The binder covers a mostly helical surface of the HTH-type transcriptional regulator SarZ. On one side, a helix presents methionines and histidines, followed by a lysine, an asparagine and an arginine. On the other, a second helix offers a patch of alanine, threonine and methionine flanked by lysines, and a loop histidine lies nearby. All structures and effects described here are computed, with no binding measurements behind them.

Target sequence: MTYENSNKPLMHLFMHIGKLLNDRLRSTLGEGGIHFGQARVLVSLMHHGELTQRMIGEGLDIKPATVTNMVKKMEVSKLIDRRRDKNDDRTIIVTLTSKGKEAAKFALAVMDQIEDEIRSELSQKEIETLRNPLEGVRNTLGGSDPGI

Starting binder, 94 residues: MSDKELNEELLEKIKEKIKKQEKETGEELDEEALKDLLESLFELFKLYKKSGEEYEPYFIDGFLNQLLLLYDDDEVEKIITEDEIKKILKEVKK

Most of the starting interface comes from the binder's third helix. Its Y55 and Y58 lie against the target around H12 and M15, its L68 rests on target R26, and its L69 and L70 meet target T66. The binder's second helix adds contacts around target K63 and A65. Each variant is built on the best design so far, the baseline, and compared with it. Mutations always refer to the binder.

The first variant is E32I/Y58M/L68N/Y71N. In the baseline, Y58 hydrogen bonds to target H12 and lies against M15, H16 and K19. Binder L68 leans on target R26, both L68 and Y71 make backbone hydrogen bonds to target H35, and E32 grazes target A65. Predicted binding is greatly reduced, and the binder can no longer be placed reliably. Losing an aromatic ring and a leucine from the interface is a plausible cause, though the mutations cannot be separated.

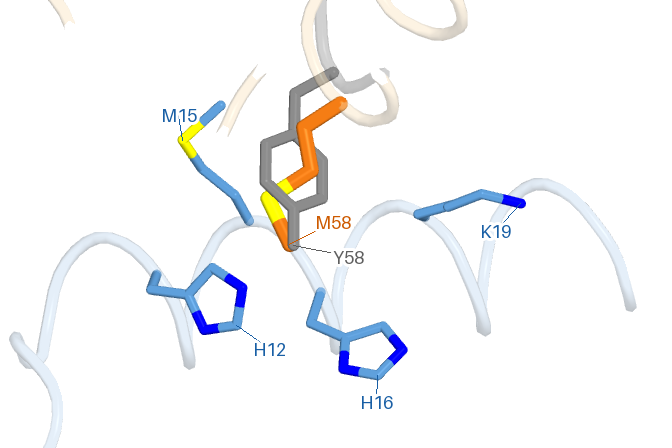
Y58M beside target H12, M15, H16 and K19, with the old side chain gray, the new one orange and target residues blue. Throughout, dashed lines are the polar contacts of just the one model drawn; the discussion ignores those that don't recur across predictions.

L29K/E39D/S40F/L70F changes the other side of the site. Binder E39 forms a salt bridge with target K63, while L70 lies on target T66 and N69 and bonds through its backbone to K73. Binder L29 and S40 only brush target N69 and K63, respectively. The combination is predicted to be harmful. It yields no trustworthy arrangement of the complex, so there are no new contacts to explain the loss.

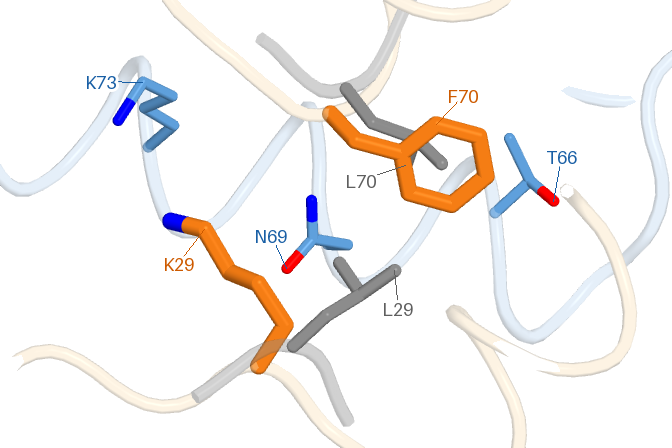
L70F and L29K with target T66, N69 and K73.

In D61M/Y71F/D73E, the outgoing D61 pairs with target K19 but also sits near the like charge of target D23. Binder Y71 holds target H35 through its backbone, and D73, on the fourth helix, hardly reaches target R26. Predicted binding is improved, and this becomes the baseline. M61 lies along target K19 and N22, F71 keeps the backbone bond, and E73 forms a salt bridge with target R26. Binder N65 switches its hydrogen bond from target R26 to N22. Relief of charge repulsion and the longer reach of glutamate may both contribute.

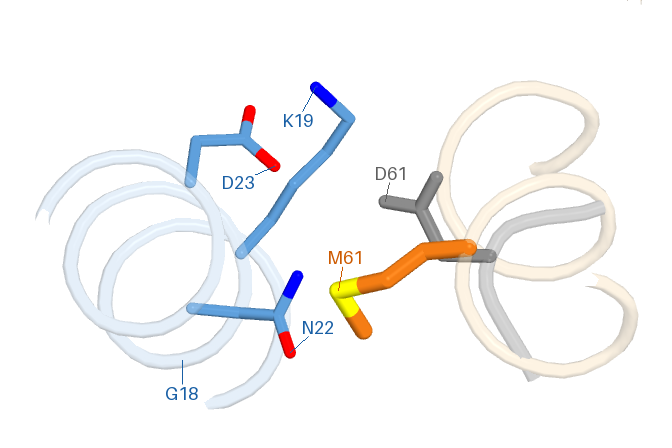
D61M with target K19, N22 and D23.

S51M alters a loop serine that has no lasting contact with the target. The mutation is predicted to be helpful and is carried forward. M51 makes no stable contact either, but binder Y55 regains a contact with target M11 that lapsed in the previous step, and E73 settles against target R26. The effect may be indirect, since the contacts of M51 itself do not explain it.

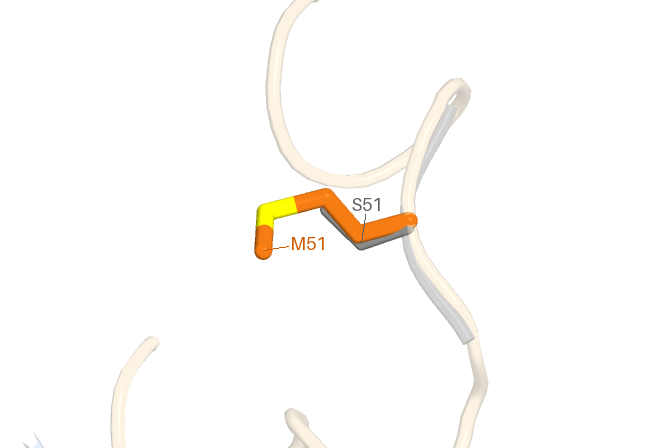
S51M, with no target residue close enough to be drawn.

Next comes L68N alone, replacing the leucine that rests on target R26 and bonds through its backbone to H35. Predicted binding is reduced, so leucine stays. N68 and binder N65 both gain hydrogen bonds to target R26, but the leucine's packing and backbone bond are gone. Arginine has a nonpolar stem below its charged tip, and covering that stem may matter more here than adding polar partners.

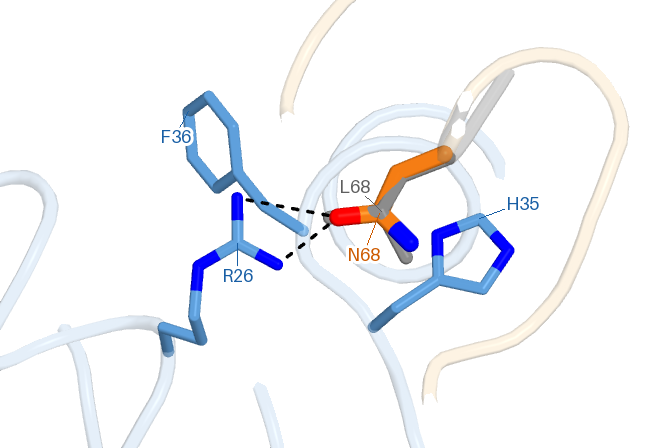
L68N with target R26, H35 and F36.

D36I/Y55M/L68W/E73V spans the interface. Binder D36 touches target K63, Y55 covers target M11, H12 and M15, and L68 and E73 both engage target R26. This variant is predicted to be harmful. I36 still touches K63, but M55 retains only target M15. W68 lies against target R26 and H35, V73 trades the salt bridge for contact with target I34 and H35, and binder F71 loses its backbone bond. The new packing apparently fails to repay these losses.

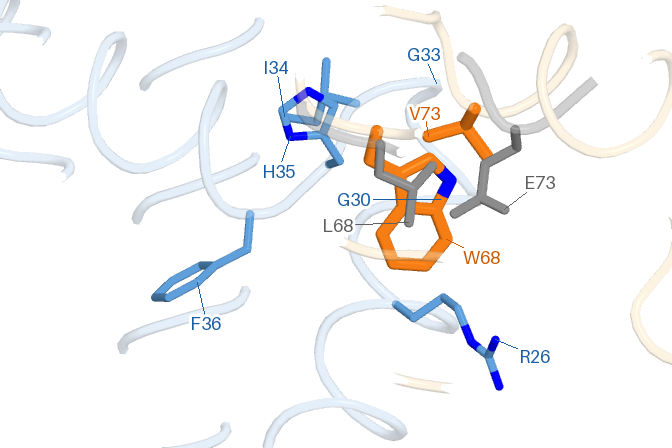
L68W and E73V with target R26, I34, H35 and F36.

With D30G/N65D/L68M/D72E, the contacts in play are N65's hydrogen bond to target N22, L68's packing against target R26, D72's against target H35, and a glancing one between D30 and target A65. Predicted binding is sharply reduced. D65 keeps its bond and adds a salt bridge to R26, and M68 stays on that arginine but loses the backbone bond to H35. E72 also leaves H35, G30 has no regular partner, and binder L69 comes off target I62. A looser hold around the histidine may outweigh the added charge pair.

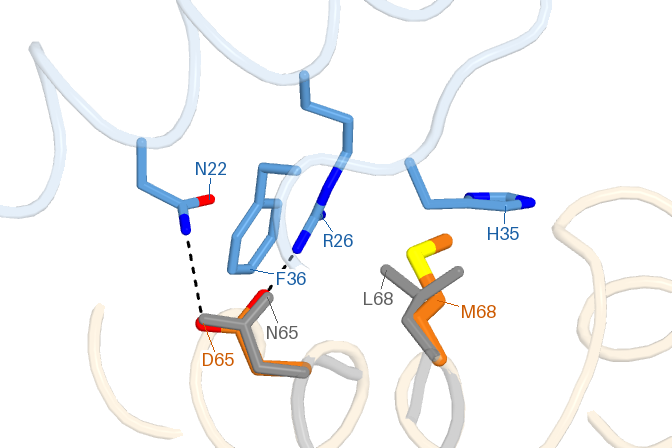
L68M and N65D with target N22, R26, H35 and F36.

G62A/L64E/T81S/K94S involves little existing contact: L64 skims target R26, and the others have no consistent partner on the target. Together the mutations are predicted to be helpful, and all four enter the baseline. E64 forms a salt bridge with R26, while A62, S81 and S94 remain without steady contacts. That bridge is the most visible explanation, but this variant does not isolate it.

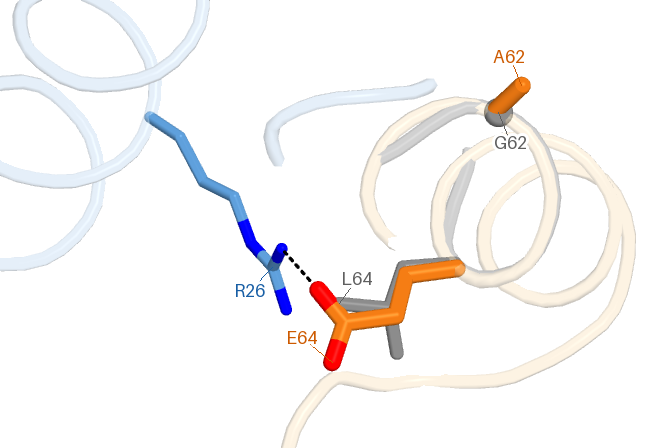
L64E and G62A with target R26.

Y58F removes the hydroxyl from the tyrosine that hydrogen bonds to target H12 and lies against H12, M15, H16 and K19. Predicted binding is essentially unchanged, and the baseline keeps tyrosine. F58 loses the hydrogen bond but preserves the packing, which suggests that the ring does most of the work.

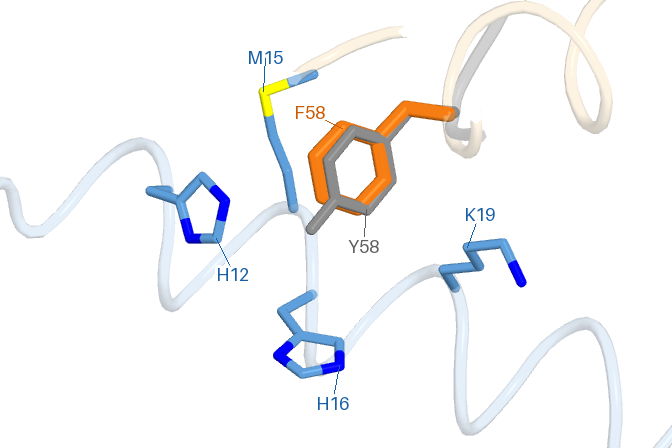
Y58F with target H12, M15, H16 and K19.

P57E/Y58N/E64V/N65M replaces that same ring, along with the proline against target K19, the glutamate paired with target R26 and the asparagine bonded to target N22. The set is predicted to be very harmful. E57 still meets K19, but N58 holds only target M15, by packing and a bond to its backbone. V64 and M65 scarcely reach the target, and binder L70 and F71 lose their backbone bonds. Asparagine probably cannot cover the surface that a ring does, although the lost polar contacts may share the blame.

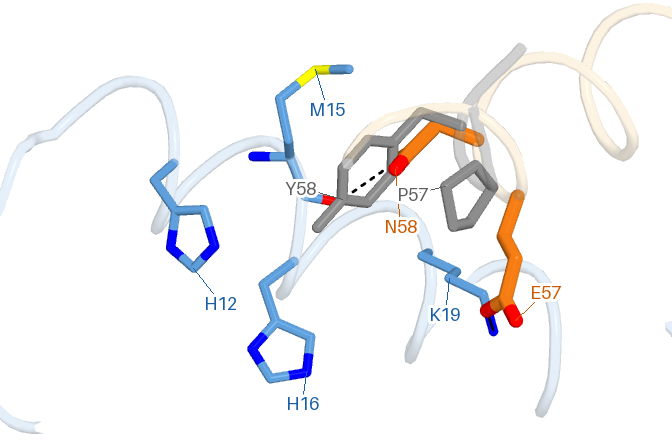
Y58N and P57E with target H12, M15, H16 and K19.

L68Y puts an aromatic ring in place of the leucine beside target R26 and H35. Predicted binding is greatly reduced. Y68 touches both residues and hydrogen bonds to the arginine, yet the backbone bonds from binder positions 68 and 71 to target H35 disappear, as does the one from L70 to target K73. Binder D72 also leaves H35. The likely reading is that the ring fits poorly and unseats the end of the third helix.

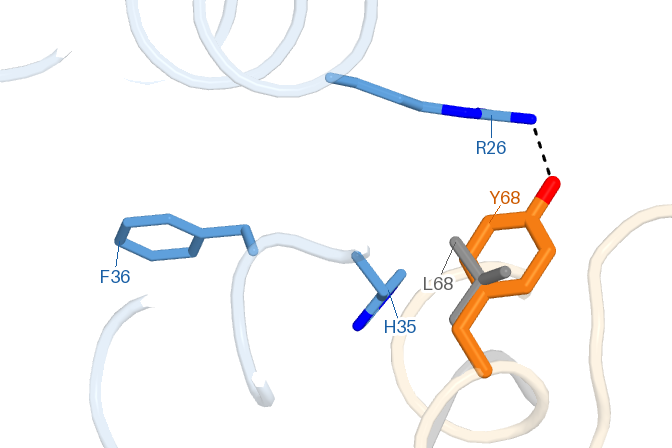
L68Y with target R26, H35 and F36.

L70S shortens the leucine that lies on target T66 and N69 and bonds through its backbone to K73. The change is predicted to be harmless, though it brings no clear gain and is not kept. S70 gives up the packing and retains the backbone bond. Meanwhile binder L29 reaches target N69, and binder D36 bonds to the backbone of target A65 and T66, which may compensate.

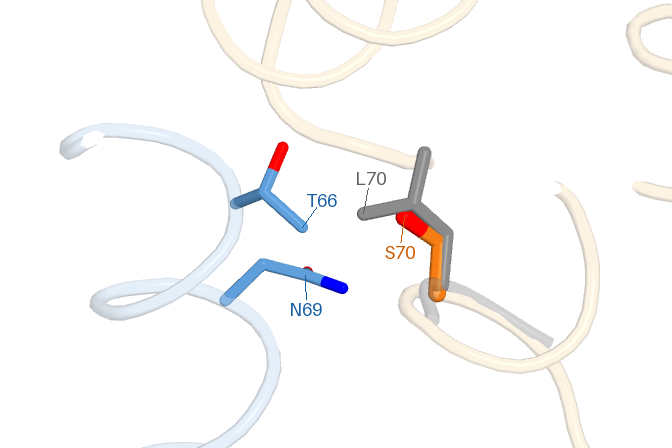
L70S with target T66 and N69.

E64S takes away the glutamate's salt bridge with target R26. This leaves predicted binding about unchanged, and E64 remains in the baseline. S64 hydrogen bonds to the same arginine, so a small polar partner seems sufficient, perhaps because binder E73 still supplies a negative charge.

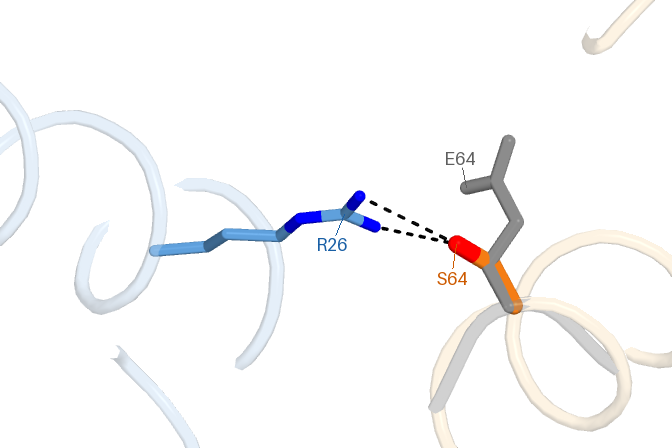
E64S with target R26.

M61D/E64W/L70E/E75D changes the methionine on target K19 and N22, the leucine on target T66 and N69, and the glutamates paired with target R26 and K73. Here predicted binding is much reduced. D61 bridges to R26 but again sits near target D23, while W64 and D75 lose regular contact with the target. E70 hydrogen bonds to T66 and N69, but binder F71 and D72 let go of target H35. Renewed repulsion and the lost contacts could each contribute.

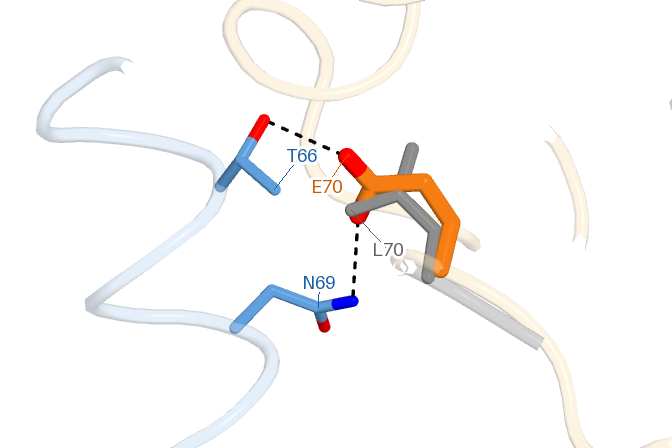
L70E with target T66 and N69.

In Y55W/E64Y/F71T, the original tyrosine covers target M11, H12 and M15, the glutamate pairs with target R26, and the phenylalanine's backbone bonds to target H35. The variant is predicted to be strongly harmful. W55 keeps the same partners, but its neighbour Y58 loses target H12. Y64 merely rests on R26, and T71 loses the backbone bond. The larger tryptophan may displace Y58, though the damage could equally come from the other end of the helix.

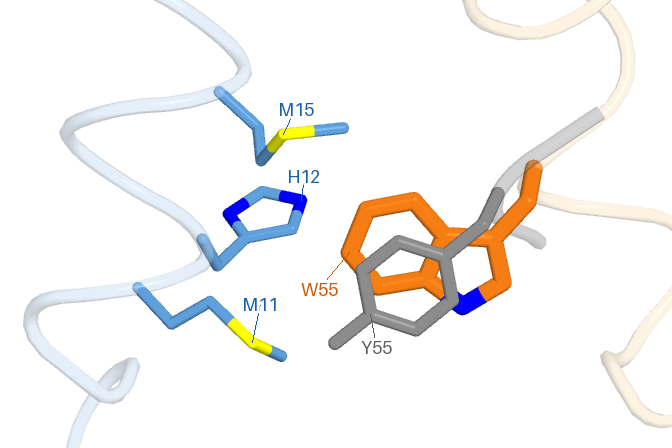
Y55W with target M11, H12 and M15.

E32D/Y58V/L68S/F71N shrinks side chains across the site. Binder E32 lies on target A65, Y58 spans target H12 to K19, L68 covers target R26, and both L68 and F71 bond to target H35. Predicted binding is severely reduced, with no dependable placement of the binder. As in the first variant, stripping nonpolar bulk from positions 58, 68 and 71 together probably leaves too little to seat the helix.

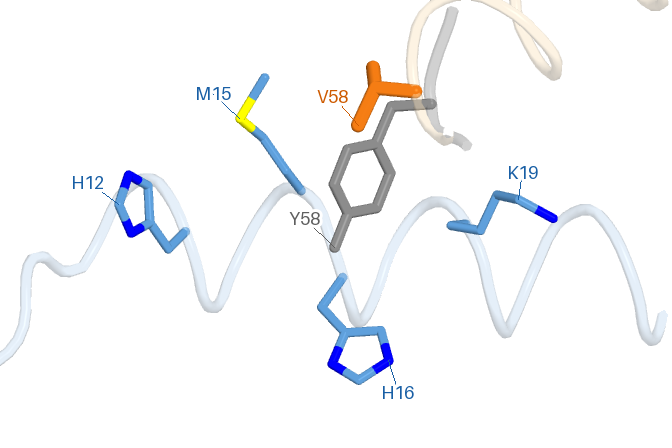
Y58V with target H12, M15, H16 and K19.

The best design overall is therefore S51M/D61M/G62A/L64E/Y71F/D73E/T81S/K94S. Its predicted binding is greatly improved over the start, and its interface is modelled with confidence.

Final sequence: MSDKELNEELLEKIKEKIKKQEKETGEELDEEALKDLLESLFELFKLYKKMGEEYEPYFIMAFENQLLLLFDEDEVEKIISEDEIKKILKEVKS

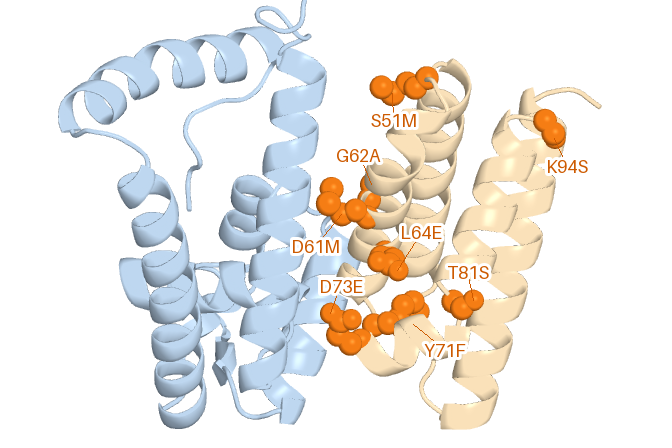
The final complex, with the target pale blue, the binder pale orange and side chains that differ from the start as orange spheres.

For this target, the predictions favor a binder whose third helix is seated at both ends. At one end they favor aromatic rings against target M11, H12, M15 and H16: tyrosine at binder position 55, and tyrosine or phenylalanine at 58. At the other they favor leucine at 68 against target R26, with binder backbone bonds to target H35 and K73 intact. Position 68 has the clearest evidence, since asparagine and tyrosine each reduce predicted binding on their own, whereas position 70 accepts serine.

Elsewhere the preferences rest mostly on combined mutations. They point to methionine at binder position 61 near target K19 and D23, asparagine at 65 for target N22, and glutamate at 73 with glutamate or serine at 64 for target R26. Methionine at 51 is favored without an evident contact. Binder L69 stays against target I62, T66 and M70, and binder E39 and E75 pair with target K63 and K73. The changes to avoid are an acid at 61, small side chains at 58, large rings at 64 or 68, and any new contact that costs the backbone bonds to target H35.